Redesigning an antibody Fv against a Streptomyces HxlR-type domain

The target is an HTH hxlR-type domain-containing protein from Streptomyces, and the sequence used here may be one domain of it. HxlR-type proteins are a family of bacterial transcription regulators.

Target sequence: MQRMADRPIAKVLDTLSRRWSIPVIYAVAEGRCRFNDLHRHLEGINHKVLIETVYRLQRDGYLDGPLTAPGGRGRTEAPPYALTGLGWQLWGLIEDIDKWSKEREQYLVRAPAEFDRLAR

The binder is an antibody Fv, a heavy variable domain paired with a light one. Its residues carry the prefixes H: and L:, while target residues have no prefix. Numbering runs sequentially along each chain, not by an antibody scheme.

Starting design: VH: EVQLVESGGGLVQPGGSLRLSCAASGFTVRKLPMHWVRQAPGKGLEWVAYIWAEFNGTSYADSVKGRFTISADTSKNTAYLQMNSLRAEDTAVYYCARVLQSEYGNRSYFNPFAFAYWGQGTLVTVSS VL: DIQMTQSPSSLSASVGDRVTITCRASQSRLYQLAWYQQKPGKAPKLLIYSASSLQSGVPSRFSGSRSGTDFTLTISSLQPEDFATYYCQQGNYRSFTFGQGTKVEIK

Co-folded model of the target and the binder:
């Protein structure tokens, strides 16, 4: 019996729920391909968090880029960051969610506010 | 090395149908997004459709939705554009195009928004 | 839908001139913009991708830049072979749009 946490939807949602995953995917989709360019563009992210984010996106199969092994061993050339084919498909899903939510922004804002008002 | 050859254009009456082919060499059609772009005589470029066969992804311009169908045959390394219910405004040279793929060492990247390779086009004329 | 407003629609310039062509996008979140050159009777040729990256084999006199929703193609020193029509193009997940084109004529 497959647990919910092991299902493919759960893995995708885990990626999307991390604070910087979507912003990094967007920045790379815009053509930002170097670590320092990403860091400058993504206001408020610290260096360590960006390293962790790009590492996890690469591990999850959405991003290709420099191998950031601890200690900087054995690299002859650092490749630029780029979305994989799977990464571009995930980017498309994110765009769909963004469009859906923008079209319903008024409802999304009003429903919690009304609930909070009644719960006082 | 990368080549795209369109075929299947010709004269057709309004309401008719035509199937365009884009035979590809130097890469695998399934792996990369393939596009159709058209240009009416004396006019600018208009995007028509794309297919990303590996992911079963397709999309169409509003002007052709419901009338045109893009497909690919992996065994023939060929993309197709089936055009039904043709109209005079569909008269154009039809190009197939492949997205940019860049290499860095032993790795390949691609940019699905830049069309690096184009065929020479095939003319479709829709006229009574 | 994203609209691309390309300007000017045409221009005339002398060999050696600096030429600038502009595209304005209707949305600020434009992920990638490309520039193409097309000569009469020929397929378009990719010049610039990702707004500012020069395609392999394209002369270095061509450059692209971005400021917000404004994208610029620059030819630093116009050559006789640069007589052509230029198009910008952008895309998102679901659609792709070309600008109206700019015809560059050599005086």
């Amino acid at each position: 019996m497959q647990r919910m946490a092991d299902r493919p939807i759960a893995k995708v949602l885990d990626t999307l729920s991390r604070r910087w995953s979507i912003p990094v995917i967007y920045a790379v989709a815009e053509g930002r391909c170097r670590f320092n360019d990403l860091h400058r563009h993504l206001e408020g992210i610290n260096h360590k968090v960006l390293i962790e984010t790009v590492y996890r996106l690469q591990r999850d199969g959405y991003l290709d880029g420099p191998l950031t092994a601890p200690g900087g061993r054995g690299r002859t050339e650092a490749p630029p960051y780029a979305l994989t084919g799977l990464g571009w498909q995930l980017w498309g899903l994110i765009e769909d969610i963004d469009k859906w939510s923008k079209e319903r922004e008024q409802y999304l804002v009003r429903a919690p506010a009304e609930f909070d008002r009644l719960a006082r | 090395e990368v080549q795209l050859v369109e075929s299947g254009g010709g004269l057709v009456q309004p309401g008719g149908s035509l199937r365009l082919s884009c035979a590809a060499s130097g890469f695998t059609v399934r792996k990369l997004p393939m596009h159709w772009v058209r240009q009416a005589p004396g006019k600018g470029l208009e995007w028509v459709a794309y297919i990303w066969a590996e992911f079963n992804g397709t999309s169409y311009a509003d002007s052709v939705k419901g009338r045109f169908t893009i497909s690919a045959d992996t065994s023939k390394n060929t993309a197709y554009l089936q055009m039904n219910s043709l109209r005079a405004e569909d008269t154009a040279v039809y190009y197939c195009a492949r997205v940019l793929q860049s290499e860095y060492g032993n790795r390949s990247y691609f940019n699905p928004f830049a069309f690096a390779y184009w065929g020479q086009g095939t003319l479709v004329t829709v006229s009574s | 839908d994203i609209q691309m407003t390309q300007s000017p629609s045409s221009l005339s310039a002398s060999v050696g001139d600096r030429v600038t062509i502009t595209c304005r996008a209707s949305q600020s979140r434009l992920y990638q913009l490309a520039w193409y050159q097309q000569k009469p009777g020929k397929a378009p040729k990719l010049l610039i991708y990702s707004a500012s990256s020069l395609q392999s084999g394209v002369p270095s006199r061509f450059s692209g830049s971005r400021s917000g929703t404004d994208f610029t193609l620059t030819i630093s020193s116009l050559q006789p072979e640069d007589f052509a029509t230029y198009y910008c193009q952008q895309g998102n997940y679901r659609s792709f749009t070309f600008g109206q084109g700019t015809k560059v004529e050599i005086k």

The site combines helices and loops. Trp88 and Trp91 offer broad aromatic surface beside Gly85 and Gly92, Glu95, Asp96 and Asp98 supply negative charge, and a loop from Thr76 to Ala82 presents Pro79 and Pro80. In the starting model, the heavy chain covered the proline loop and the tryptophans, while the light chain reached the acidic residues, Tyr26 and Glu30.

Every structure and every effect on binding described below was computed, not measured at the bench. Whether any of these designs really binds is unknown.

1. The first variant carried two substitutions: serine in place of H:Gly57 in CDR-H2 and tryptophan in place of H:Tyr104 in CDR-H3. Together they were predicted to strengthen binding, and both were carried forward. H:Tyr104 had lain against the target's Glu77, Ala78, Pro79 and Pro80, with a hydrogen bond to the backbone of Ala78. H:Trp104 gave up that bond but kept all four contacts, and H:Ser57 only grazed Gln89. Tryptophan's larger aromatic surface may suit the proline loop, though the pair was never separated.

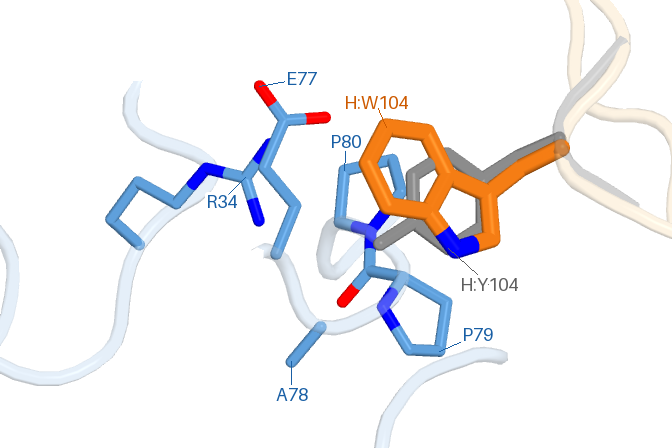
Tryptophan in place of H:Tyr104 near the target's Glu77, Ala78, Pro79 and Pro80, with the old side chain gray, the new one orange and target residues blue. The close-ups each come from a single predicted structure, whose polar contacts are dashed; a bond that most other predictions lack is treated as absent in the text.

2. The next variant put proline in place of H:Phe113, in CDR-H3. It was predicted to weaken binding, so the best design so far stayed as it was. H:Phe113 had rested on the target's Trp88 and Trp91; H:Pro113 held no steady contact. The likely reason is the loss of a large aromatic side chain facing two tryptophans.

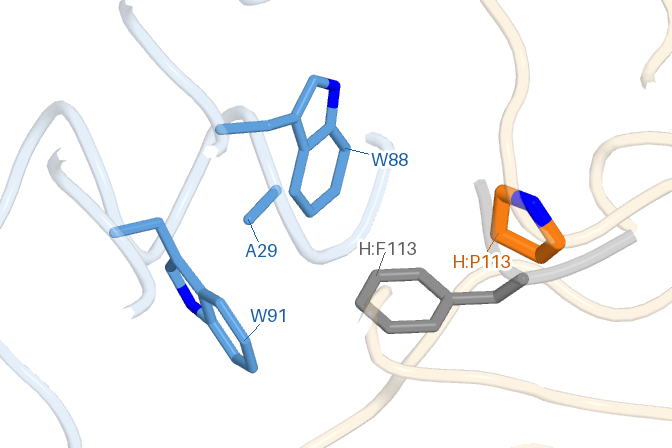
Proline in place of H:Phe113, shown with the target's Ala29, Trp88 and Trp91.

3. Here aspartate took the place of H:Trp104, the CDR-H3 residue at the proline loop. This variant was expected to be a weaker binder than the best design so far, and it was dropped. Tryptophan's contacts with the target's Glu77 and Ala78 disappeared, leaving only a light touch on Pro79 and Pro80. A small, negatively charged side chain probably suits this spot poorly, with nonpolar prolines and the like-charged Glu77 close by.

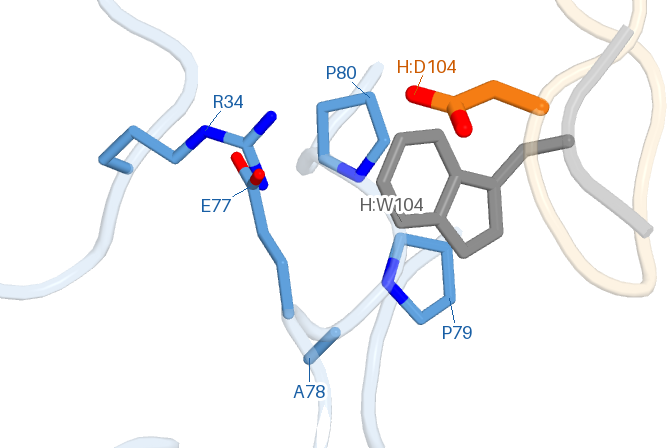
Aspartate in place of H:Trp104, shown with the target's Glu77, Ala78, Pro79 and Pro80.

4. Methionine in place of H:Phe110, also in CDR-H3, was the only substitution in this variant. Predicted binding was about the same, and the best design so far was kept. Phenylalanine had touched the target's Gly85 and Trp88; methionine kept Trp88 alone. Another sizeable nonpolar side chain seems to be enough here.

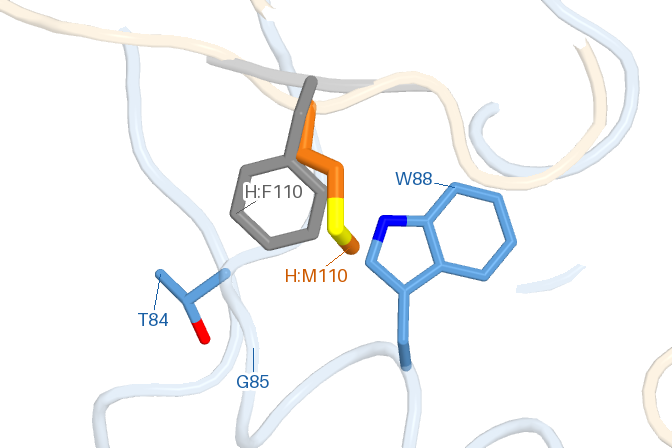
Methionine in place of H:Phe110, shown with the target's Thr84, Gly85 and Trp88.

5. This variant placed histidine at H:Ser57 in CDR-H2. The change was expected to hurt, and serine stayed. Both side chains merely brushed the target's Gln89, so the direct contacts do not explain the drop.

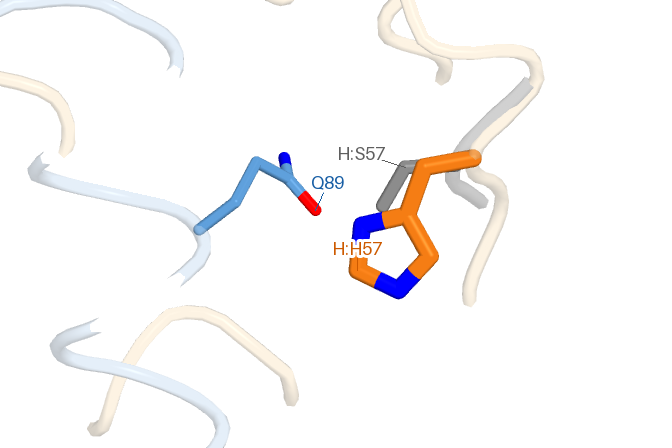
Histidine in place of H:Ser57, shown with the target's Gln89.

6. Two CDR-L1 substitutions came together: isoleucine in place of L:Arg29 and leucine in place of L:Tyr31. The pair was predicted to diminish binding, and neither was kept. L:Arg29 had contacted the target's Tyr26, with a hydrogen bond to it, and formed a salt bridge with Asp98, despite having the like-charged Lys102 nearby. L:Ile29 made no steady contact. L:Tyr31 had touched Ala29, Glu30, Trp91 and Glu95, with hydrogen bonds to the last two, whereas L:Leu31 reached only Glu30. Nonpolar side chains cannot replace that charge and hydrogen bonding, a plausible cause, but the two losses cannot be told apart.

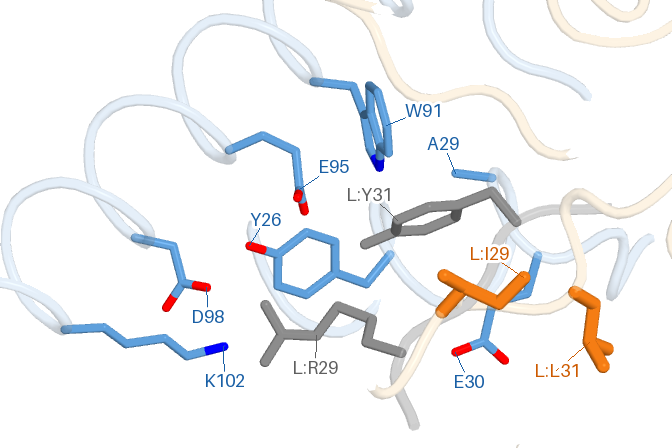
Isoleucine in place of L:Arg29 and leucine in place of L:Tyr31, shown with the target's Tyr26, Glu30, Trp91, Glu95 and Asp98.

7. The next pair was asparagine in place of H:Ser57 and serine in place of H:Pro112, in CDR-H2 and CDR-H3. Predicted binding was essentially unchanged, and the best design so far stood. Asparagine grazed the target's Gln89 just as serine had, while H:Ser112 lost the contact that proline had made with Trp88. That contact may matter little, or something else may have offset its loss.

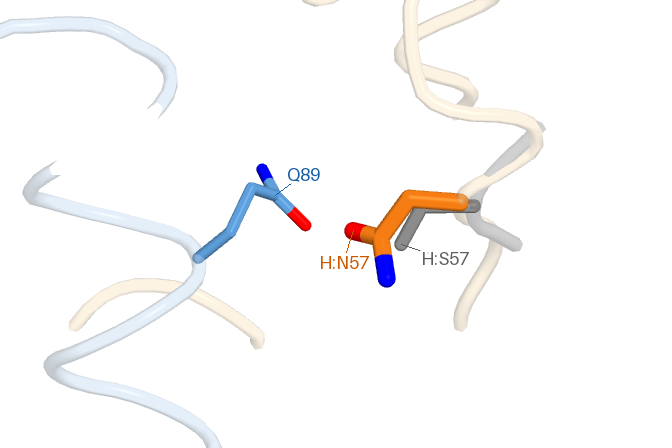
Asparagine in place of H:Ser57, shown with the target's Gln89.

8. Lysine in place of H:Phe55 in CDR-H2 was combined with asparagine in place of H:Tyr109 in CDR-H3. The double variant was predicted to weaken binding greatly, and it was set aside. H:Phe55 had covered the target's Gly85, Leu86 and Gln89, and H:Tyr109 had lain on Pro80 and Ala82. Neither replacement could be placed reliably in the model. Losing two aromatic side chains at once is the probable cause, with the shares unknown.

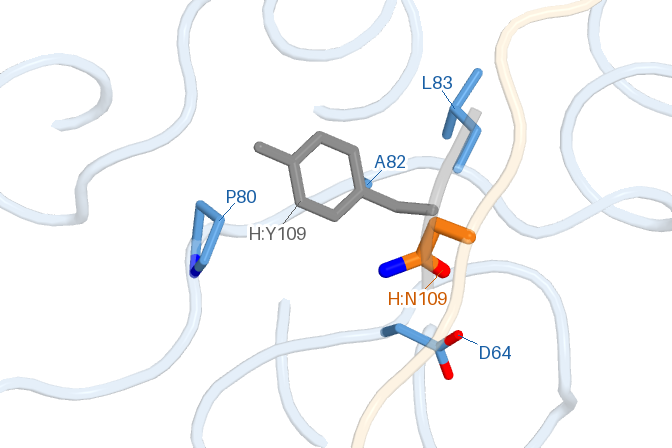
Asparagine in place of H:Tyr109, shown with the target's Asp64, Pro80, Ala82 and Leu83.

9. Two neighbors in CDR-H3 changed next: leucine in place of H:Pro112 and valine in place of H:Phe113. The pair was expected to hurt, and the best design so far was retained. H:Leu112 still touched the target's Trp88, but H:Val113 lost phenylalanine's steady contacts with Trp88 and Trp91. Valine is perhaps too small to cover the tryptophans, although the two effects were not separated.

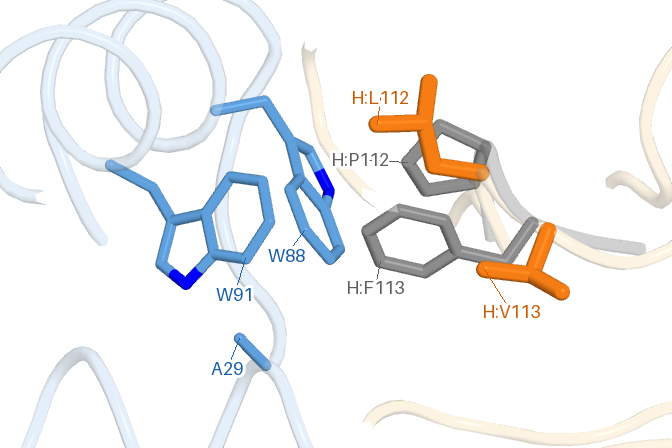
Leucine in place of H:Pro112 and valine in place of H:Phe113, shown with the target's Ala29, Trp88 and Trp91.

10. Glutamine in place of H:Phe55 tested this CDR-H2 position alone. Against the best design so far, it was expected to be a far weaker binder, and phenylalanine stayed. Contacts with the target's Gly85 and Leu86 vanished, leaving only Gln89. The simplest inference is that a polar side chain cannot stand in for an aromatic one here.

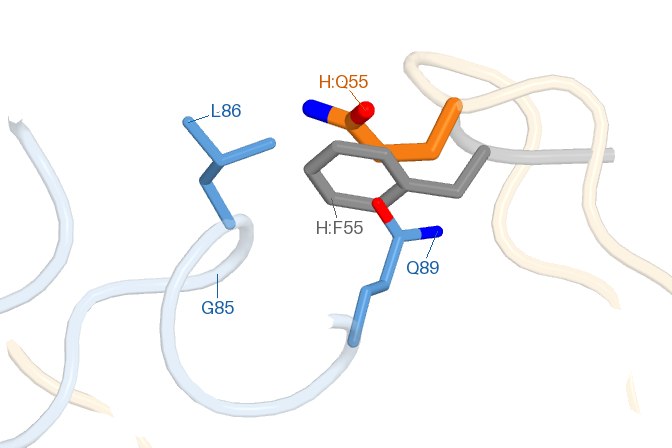
Glutamine in place of H:Phe55, shown with the target's Gly85, Leu86 and Gln89.

11. In CDR-L2, asparagine took the place of L:Ser50. No real change in binding was predicted, and serine was kept. Serine had barely met the target's Gly31; asparagine sat against it and formed a hydrogen bond to its backbone. The contacts do not show why this brought no gain.

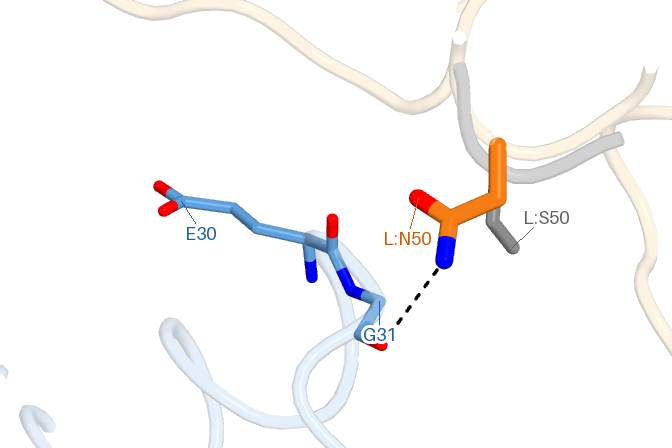
Asparagine in place of L:Ser50, shown with the target's Glu30 and Gly31.

12. This variant joined leucine in place of H:Tyr109 in CDR-H3 with phenylalanine in place of L:Arg94 in CDR-L3. It was predicted to weaken binding, and neither substitution was adopted. H:Leu109 kept the target's Pro80 but lost Ala82, while L:Phe94 gave up arginine's salt bridge with Asp96. The lost charge pairing may have contributed, but the blame cannot be divided.

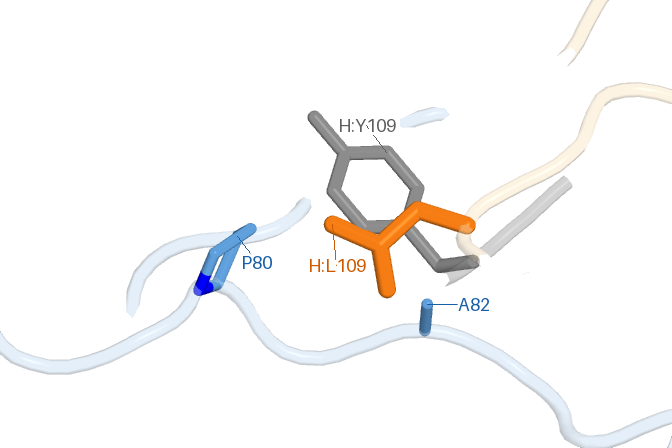
Leucine in place of H:Tyr109, shown with the target's Pro80 and Ala82.

13. Valine in place of L:Leu30, in CDR-L1, came next as a single substitution. Predicted binding held level, so leucine remained. Leucine had only skimmed the target's Glu30 and valine had no steady contact, which suggests that this side chain contributes little.

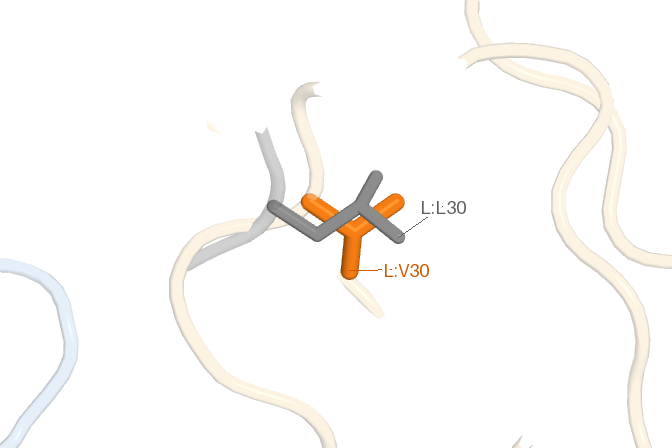
Valine in place of L:Leu30, with no target residue close enough to be drawn.

14. Methionine in place of H:Phe110 returned, now with asparagine in place of L:Leu30. The combination was predicted to bind about as well as the best design so far, which did not change. H:Met110 only grazed the target's Trp88, and L:Asn30 had no steady contact. Nearby, L:Tyr31 lost contacts with Ala29 and Trp91 and its hydrogen bond to Glu95, so the contacts alone do not explain the level result.

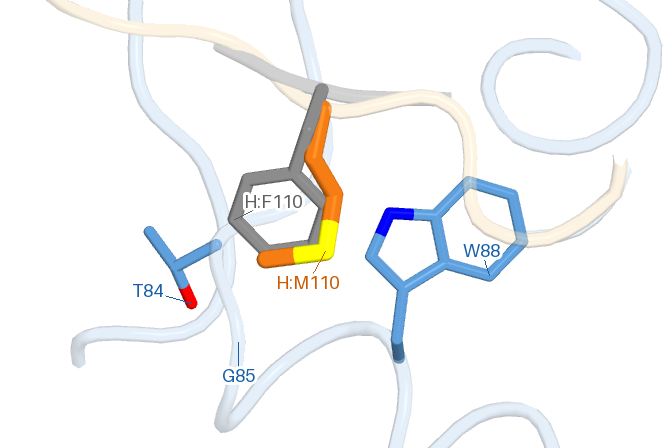
Methionine in place of H:Phe110 in the double variant, shown with the target's Thr84, Gly85 and Trp88.

15. The last variant placed histidine at L:Tyr93, in CDR-L3. It was predicted to boost binding, and histidine was carried into the design. Tyrosine had touched the target's Trp91 and Gly92, with a hydrogen bond to Gln89. Histidine gave up that bond, kept both contacts, and added Glu95 and Asp96, with a hydrogen bond to Asp96. A polar aromatic ring that can carry positive charge plausibly suits a tryptophan bordered by acids.

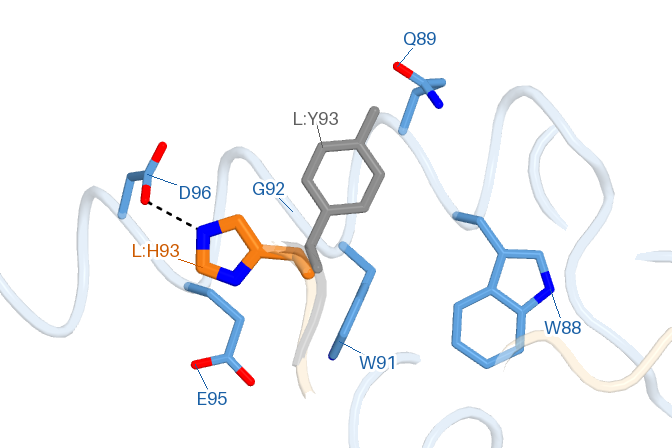
Histidine in place of L:Tyr93, shown with the target's Gln89, Trp91, Gly92, Glu95 and Asp96.

The best design overall is therefore the last variant, which differs from the start by H:Ser57, H:Trp104 and L:His93. It is expected to be a far stronger binder than the starting design, though confidence in its modelled interface is only moderate.

Final design: VH: EVQLVESGGGLVQPGGSLRLSCAASGFTVRKLPMHWVRQAPGKGLEWVAYIWAEFNSTSYADSVKGRFTISADTSKNTAYLQMNSLRAEDTAVYYCARVLQSEWGNRSYFNPFAFAYWGQGTLVTVSS VL: DIQMTQSPSSLSASVGDRVTITCRASQSRLYQLAWYQQKPGKAPKLLIYSASSLQSGVPSRFSGSRSGTDFTLTISSLQPEDFATYYCQQGNHRSFTFGQGTKVEIK

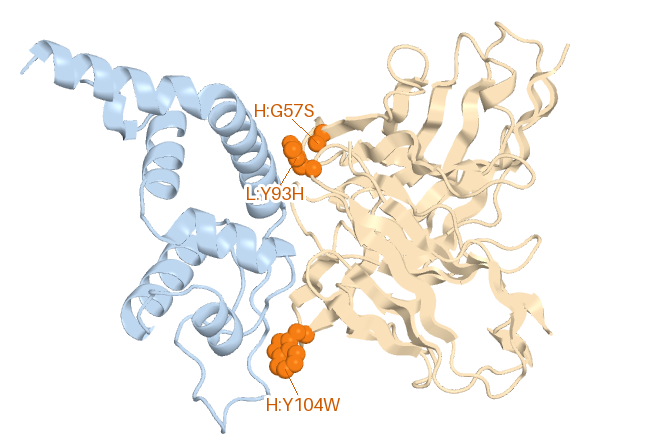
The whole final complex, with the target pale blue, the binder pale orange and the side chains that differ from the start as orange spheres.

What this target wants from a binder

The predictions favor aromatic side chains on the heavy chain. The clearest case is H:Phe55, over Gly85, Leu86 and Gln89, where glutamine alone was very costly. H:Phe113 should stay large and aromatic against Trp88 and Trp91: proline alone hurt, and valine did so alongside another change. At the proline loop, H:Trp104 was clearly favored over aspartate, but its edge over tyrosine was never isolated from H:Ser57. H:Tyr109 looks worth keeping, with less certainty, since both of its replacements came with partners.

On the light chain, the predictions favor polar or positively charged groups facing the acids. L:His93, beside Trp91 and Asp96, has the firmest support. L:Arg29, L:Tyr31 and L:Arg94 also appear useful, but were tested only in pairs.

Other positions were more forgiving. H:Phe110 accepted methionine, and L:Leu30 and L:Ser50 accepted modest changes. H:Pro112 tolerated serine in a pair. At H:57, histidine is best avoided, while serine and asparagine were acceptable. Above all, avoid trading the aromatic contacts for small, polar or negatively charged side chains, or the positive charges near the acids for nonpolar ones.